# Side-chain replacements in a nanobody directed at a Prochlorococcus DUF3307 protein

The target was a DUF3307 domain-containing protein from Prochlorococcus, possibly a single domain of it.

Target sequence: MYFLEKLVPLVLGHFVADFAIQTDTVAINKCPNNNSKININWSWWMTGHVSLHGLIVFFVTGNSYLAFAEAIIHFYIDYLKCMGKFNLLIDQTLHIICKMIWVLFIIST

Starting nanobody, numbered sequentially along the chain: QVQLQESGGGLVQAGGSLRLSCAASGNISDLGAMGWYRQAPGKEREFVAAIARDGTTYYADSVKGRFTISRDNAKNTVYLQMNSLKPEDTAVYYCASFHYGYWGQGTQVTVSS

In silico complex, binder last:
Amino acid sequence: MYFLEKLVPLVLGHFVADFAIQTDTVAINKCPNNNSKININWSWWMTGHVSLHGLIVFFVTGNSYLAFAEAIIHFYIDYLKCMGKFNLLIDQTLHIICKMIWVLFIIST
Amino acid sequence: QVQLQESGGGLVQAGGSLRLSCAASGNISDLGAMGWYRQAPGKEREFVAAIARDGTTYYADSVKGRFTISRDNAKNTVYLQMNSLKPEDTAVYYCASFHYGYWGQGTQVTVSS
Repeated sequence: MYFLEKLVPLVLGHFVADFAIQTDTVAINKCPNNNSKININWSWWMTGHVSLHGLIVFFVTGNSYLAFAEAIIHFYIDYLKCMGKFNLLIDQTLHIICKMIWVLFIIST
Repeated sequence: QVQLQESGGGLVQAGGSLRLSCAASGNISDLGAMGWYRQAPGKEREFVAAIARDGTTYYADSVKGRFTISRDNAKNTVYLQMNSLKPEDTAVYYCASFHYGYWGQGTQVTVSS
């Protein structure tokens, strides 16, 4: 019961952030590009996107270390997807595995 | 499953033009943000252009002013009009989906001097 009570909000929040909130502007600009016009660098777009995921983890778990870990790991997973290493299925599977790990961590501590 | 199929590549002389097409097939009615990447032999894959669902476009500095990306949502197709082609534009051109992470097989563009 406690496992699902935490996992369900994390998974729902993940899909809200990745699909409902992530605009085309974010999806394009968070991937590495050489567009030097007044746009801010791709890494800032990516940081903004993954910070939302980190905040969701914080609000569900109350754990700032897990929130930061989520932001960092989400950054690298999304970066690898941008580079063509992962399709959507693999990308999303890895993100959900991360959520399961976060819940297991808070249960064990 | 979505499949992306590029077409329109070929051999062209410097200064010429080509139009690449990327048609999406499968059970999907919304491509989302789409783009073009290219990879020359011995080099890393590089960004060329992107187009959002609402028509907003982005270009690499190296192609800005020469290439135009467009989309036809009714046909689930994205186009890359390449004008004033240079030998440096020689590469395999890939169509990609930003949201879904799908990539086409690539189409060869060769620009001779």

Every structure and every effect on binding described here came from computation rather than experiment.

## Contacts with target Leu88, Asp24 and Ile28

The first trial changed tyrosine 100 to glutamine in the binder's CDR3. Tyr100 had rested against target Leu88, and their backbones had shared a hydrogen bond. With glutamine included, the binder was predicted to outbind the starting design, and it became the working design. Gln100 kept both contacts, and binder Ala33 gained a backbone hydrogen bond to target Asp24. The aromatic ring was apparently dispensable, and a more flexible side chain may have let the binder settle more favorably.

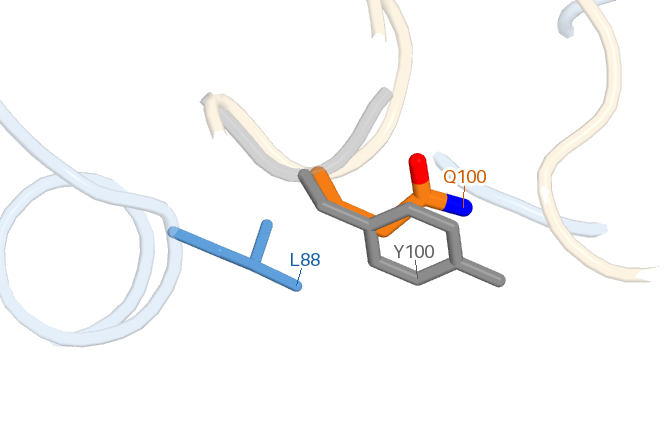
Tyrosine 100 to glutamine beside target Leu88, with the old side chain in gray, the new one in orange and target residues in blue. Throughout, dashed lines are the polar contacts of just the one model drawn; the description keeps to bonds found in a majority of the models.

Trial 2 changed glycine 32 to valine in CDR1, where Gly32 had only grazed target Asp24. Following this replacement, the binder was expected to hold the target less tightly, and glycine was retained. Val32 made no more contact than glycine had, while neighboring Ala33 lost its backbone hydrogen bond to Asp24. Valine allows fewer backbone conformations and may have shifted the loop.

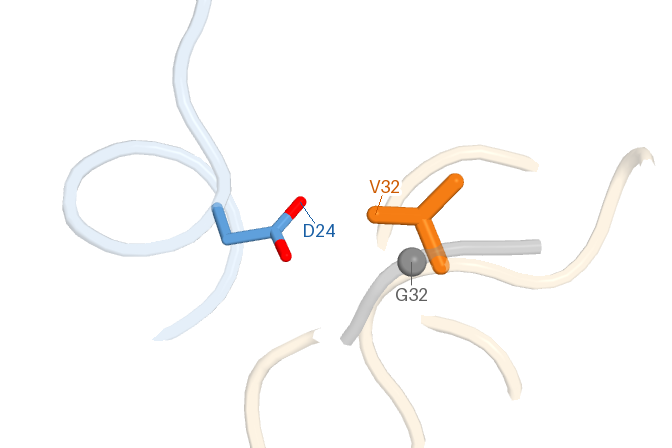
Glycine 32 to valine, shown with target Asp24.

Trial 3 changed alanine 50 to phenylalanine in CDR2. The methyl group of Ala50 had lain against target Ile28. Modelled engagement of the target waned sharply, and the variant was set aside. No reliable bound arrangement emerged, so its contacts could not be assessed. A space that suited a methyl group probably had no room for a ring.

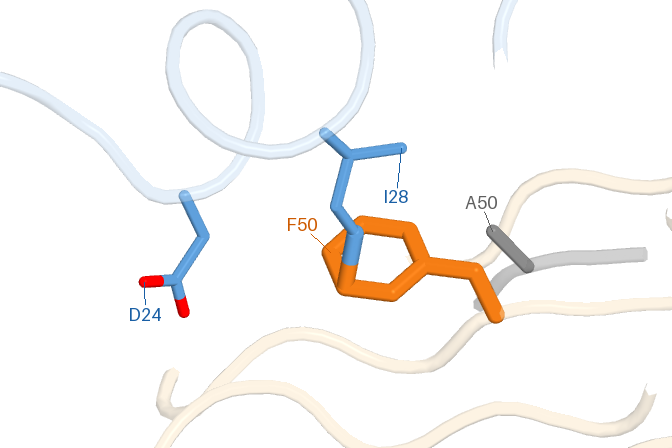
Alanine 50 to phenylalanine, shown with target Asp24 and Ile28.

Trial 4 changed histidine 99 to tyrosine in CDR3. His99 had touched target Gln22 and Ala27, hydrogen-bonded to Asp24, and bonded through its backbone to Lys81. The computed verdict was detrimental, so histidine stayed. Tyr99 kept the links to Asp24, Ala27 and Lys81, leaned on Asp24, and added hydrogen bonds to the target backbone at Gln22, Thr23 and Asp24. However, it no longer packed against Gln22, and binder Ala33 again lost its bond to Asp24. The longer side chain may have won its new bonds at the expense of the surrounding fit.

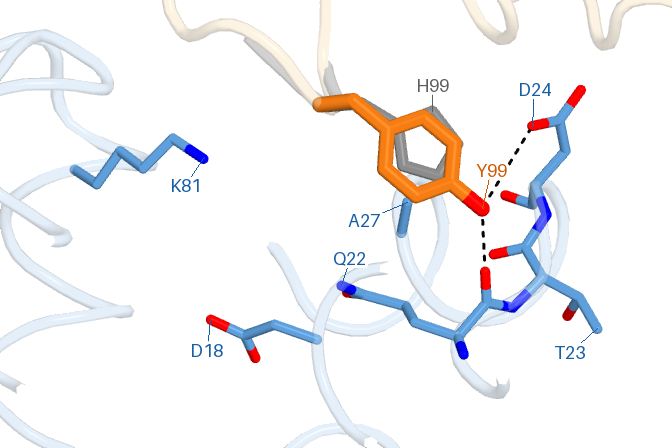
Histidine 99 to tyrosine, shown with target Asp18, Gln22, Thr23, Asp24, Ala27 and Lys81.

Trial 5 changed tyrosine 58 to tryptophan in CDR2. In the working design, Tyr58 had packed against target Ile28 and Lys37. With tryptophan in place, the binder was predicted to outperform that design, and the replacement was carried forward alongside Gln100. Trp58 kept the Ile28 contact and exchanged Lys37 for Thr25. Its broader ring plausibly covered more of the helical surface formed by Thr25 and Ile28.

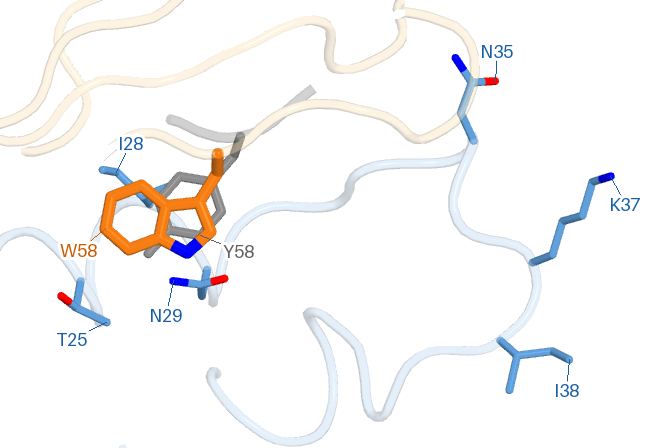
Tyrosine 58 to tryptophan, shown with target Thr25, Ile28, Asn29, Asn35, Lys37 and Ile38.

## CDR3 and CDR2 along the target's two helical patches

Trial 6 changed glutamine 100 to valine. By this stage, the only steady contact of binder Gln100 was its backbone hydrogen bond with target Leu88. After the replacement, predicted binding was much weaker, and glutamine was kept. Val100 preserved that bond. Elsewhere, binder Arg53 gained a salt bridge to target Asp24, and binder Thr57 and Trp58 reached target Lys37 through a backbone hydrogen bond and packing, respectively. These gains did not explain the decline. Unlike tyrosine and glutamine, valine branches next to the backbone, which may have strained CDR3.

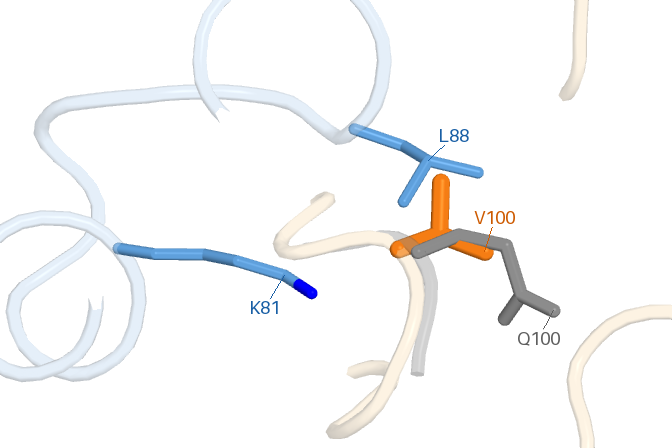
Glutamine 100 to valine, shown with target Lys81 and Leu88.

Trial 7 changed phenylalanine 98 to methionine in CDR3. The Phe98 ring had sat on a nonpolar patch formed by target Ala27, Ile28 and Cys31. Computed engagement fell steeply, and the replacement was dropped. Met98 touched the same three residues, and binder Thr57 and Trp58 picked up the Lys37 contacts seen in the previous trial. A flexible chain probably filled the patch less well than a flat, rigid ring.

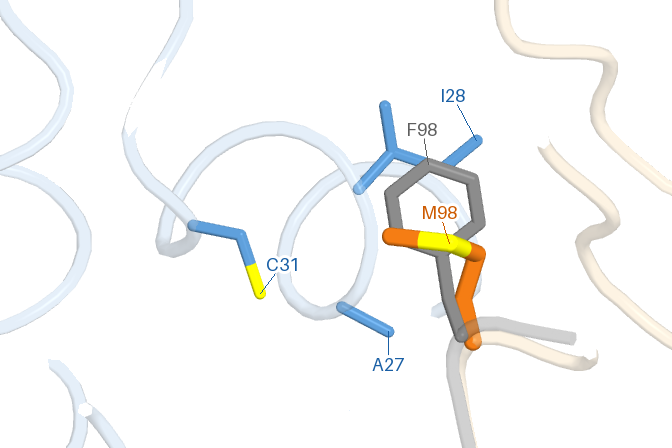
Phenylalanine 98 to methionine, shown with target Ala27, Ile28 and Cys31.

Trial 8 changed alanine 52 to glycine in CDR2, where Ala52 had pressed against target Asp24. The prediction was unfavorable, and alanine remained. Gly52 made only marginal contact with Asp24. Removing the methyl group likely left a small gap and may also have loosened the loop.

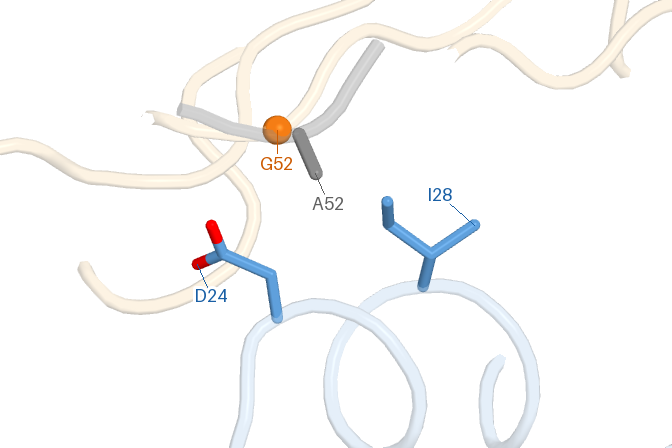
Alanine 52 to glycine, shown with target Asp24 and Ile28.

Trial 9 changed phenylalanine 98 to tryptophan, placing a different ring where the binder had met target Ala27, Ile28 and Cys31. As long as tryptophan was present, the binder was predicted to fall far short of the working design, which stayed as it was. Trp98 reached all three residues, but adjacent binder His99 lost contact with target Gln22. Aromatic character alone was not enough, perhaps because the fused ring was too large for the site.

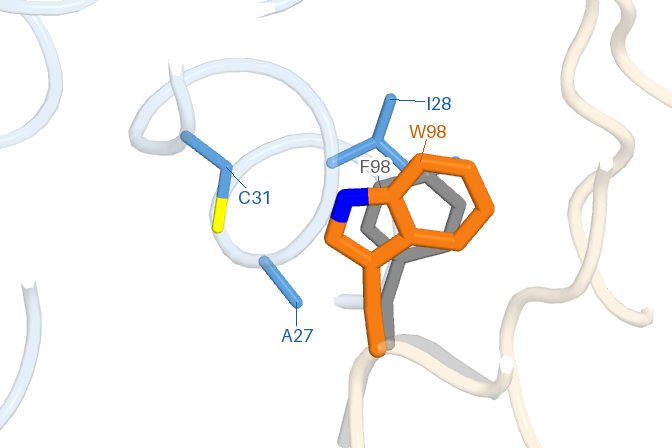
Phenylalanine 98 to tryptophan, shown with target Ala27, Ile28 and Cys31.

Trial 10 changed glycine 101 to lysine in CDR3. Gly101 had lain near target Lys81, Phe86 and Asn87, scarcely touching them. Following this replacement, the binder was expected to bind far less tightly, and glycine was retained. The complex could not be modelled with confidence. A long, positive side chain might have crowded this region or been repelled by Lys81, or the loop might have needed glycine's backbone freedom.

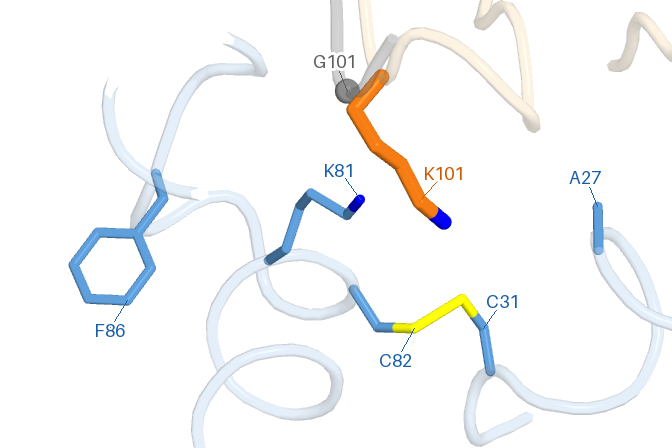
Glycine 101 to lysine, shown with target Ala27, Cys31, Lys81, Cys82 and Phe86.

Trial 11 changed alanine 50 to serine, adding a hydroxyl to the binder side chain that had contacted target Ile28. Predicted engagement weakened greatly, and the variant was discarded. Ser50 still touched Ile28 but formed no hydrogen bond with the target. Burying an unpaired hydroxyl against a hydrocarbon side chain was probably costly. Together with the phenylalanine result, this suggested that the position needed to be both small and nonpolar.

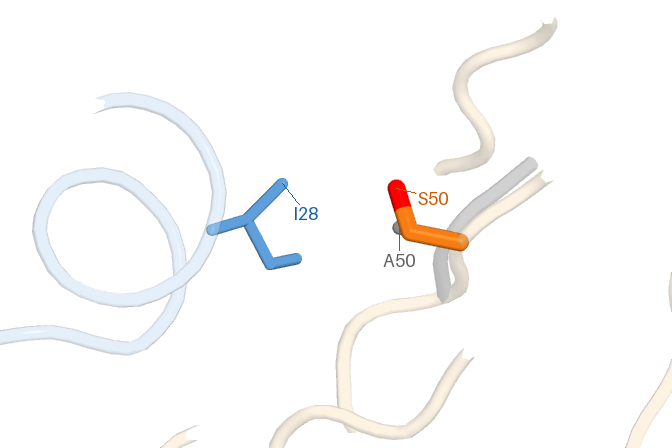
Alanine 50 to serine, shown with target Ile28.

## The target's Ala27–Ile28–Cys31 patch and the surfaces around it

Trial 12 changed phenylalanine 98 to tyrosine, adding a hydroxyl to the binder ring that had covered target Ala27, Ile28 and Cys31. The replacement was computed to be beneficial, and it joined Trp58 and Gln100 in the working design. Tyr98 kept all three contacts, binder Tyr102 came to rest on target Asn87, and binder His99 lost its contact with target Gln22. Because that same loss had accompanied tryptophan, it was unlikely to have decided either result. Tyrosine preserved the six-membered ring and may have subtly repositioned CDR3, although no hydrogen bond from its hydroxyl to the target was seen.

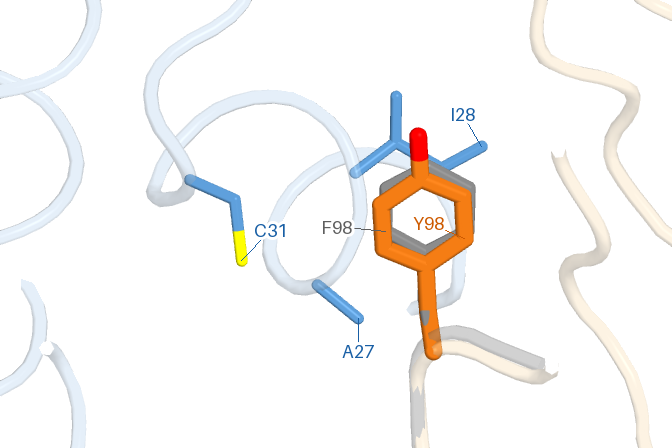
Phenylalanine 98 to tyrosine, shown with target Ala27, Ile28 and Cys31.

Trial 13 changed tyrosine 98 to isoleucine, removing the binder's ring from the same three target residues. With isoleucine included, the binder was predicted to underperform the working design by a wide margin, so tyrosine stayed. The modelling gave no dependable placement on the target. As with methionine, hydrophobicity seemed a poor substitute for the shape of a single aromatic ring.

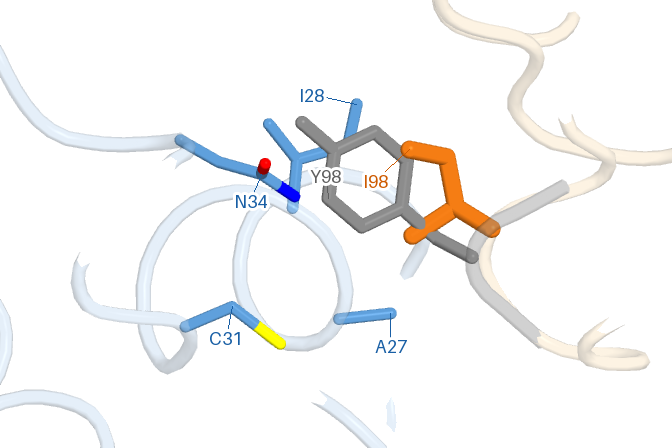
Tyrosine 98 to isoleucine, shown with target Ala27, Ile28, Cys31 and Asn34.

Trial 14 changed tryptophan 58 to serine in CDR2. Trp58 had spanned target Thr25 and Ile28. After this replacement, modelled binding was far weaker, and tryptophan was kept. Ser58 had no persistent contact with the target, presumably because it was too short to reach the helix. The predicted order of tryptophan, then tyrosine, then serine was consistent with a position that rewarded broad coverage.

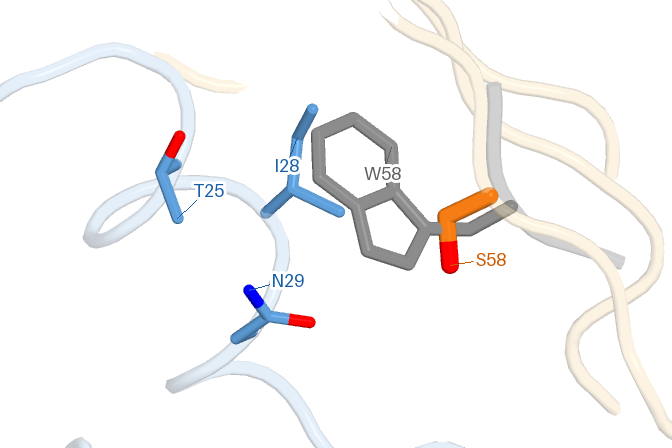
Tryptophan 58 to serine, shown with target Thr25, Ile28 and Asn29.

Trial 15 changed alanine 52 to arginine, at the CDR2 position whose methyl group had abutted target Asp24. Computed engagement dropped markedly, and alanine was retained. Arg52 lay against Asp24 and hydrogen-bonded to target Thr25, while binder Trp58 gained a contact with target Ile38. No salt bridge formed between the arginine and Asp24 despite their opposite charges. Taken with the glycine result, this suggested a snug space that suited a methyl group and accommodated a long, charged chain poorly.

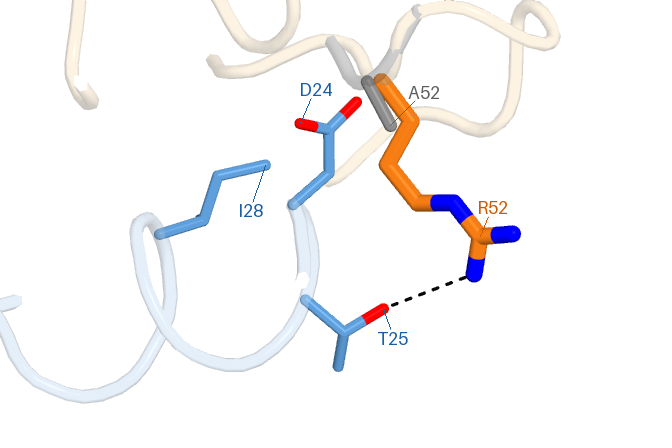
Alanine 52 to arginine, shown with target Asp24, Thr25 and Ile28.

Trial 16 changed tyrosine 102 to phenylalanine in CDR3, where Tyr102 had rested on target Asn87. The replacement was predicted to be essentially inconsequential and was not adopted. Phe102 made the same contact, implying that the hydroxyl contributed little there.

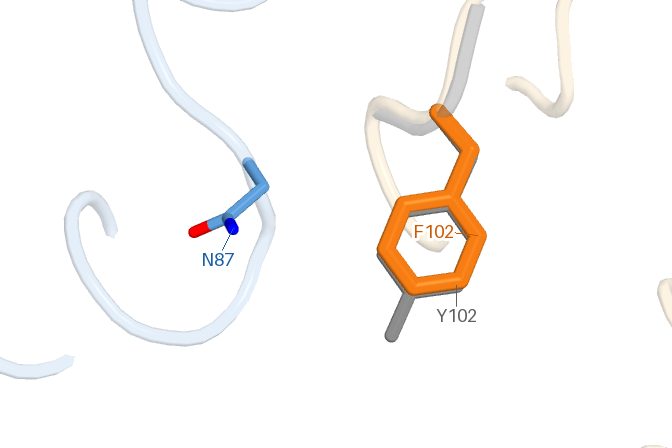
Tyrosine 102 to phenylalanine, shown with target Asn87.

## The interface as a whole

The best design combined three replacements: tyrosine 100 to glutamine, tyrosine 58 to tryptophan and phenylalanine 98 to tyrosine. It was predicted to bind far better than the starting nanobody, and its interface was modelled with confidence.

Final sequence: QVQLQESGGGLVQAGGSLRLSCAASGNISDLGAMGWYRQAPGKEREFVAAIARDGTTWYADSVKGRFTISRDNAKNTVYLQMNSLKPEDTAVYYCASYHQGYWGQGTQVTVSS

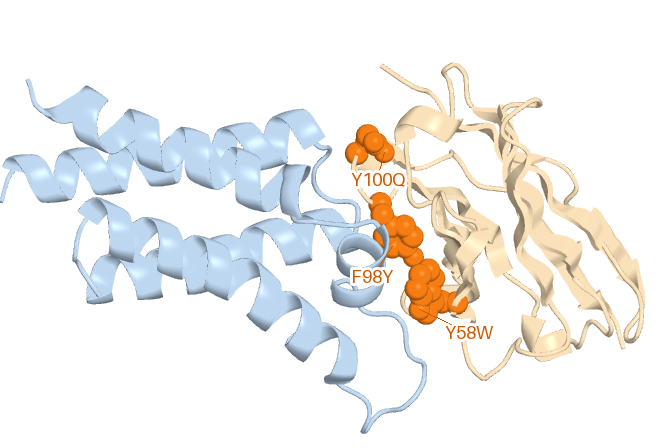
The whole final complex, with the target in pale blue, the binder in pale orange and the side chains that differ from the start as orange spheres.

The modelled interface centered on the target helix carrying Asp24 and Ile28. Binder Ala33, Ala50, Trp58 and Tyr98 surrounded Ile28, while Asp24 took hydrogen bonds from His99 and from the backbones of Ala33 and Arg53. The binder's CDR3 also met a second target segment, through backbone hydrogen bonds from His99 to Lys81 and from Gln100 to Leu88, and through Tyr102 lying on Asn87. In the binder's framework, Phe47 and Trp103 touched target Asn33 and Gly84, respectively.

Among the residues tried in the binder, the predictions favored a single aromatic ring at position 98, preferably tyrosine, and the broad ring of tryptophan at 58. They favored alanine at 50 and 52, glycine at 32 and 101, histidine at 99 and glutamine at 100, and accepted either tyrosine or phenylalanine at 102. They disfavored bulk or polarity at 50, glycine or arginine at 52, a short side chain at 58, and aliphatic or oversized side chains at 98. Valine at 32 or 100, tyrosine at 99 and lysine at 101 were also unfavorable. Added hydrogen bonds or salt bridges did not by themselves improve predicted binding, which appeared to depend more on side chains whose size and shape matched the surface around target Asp24 and Ile28.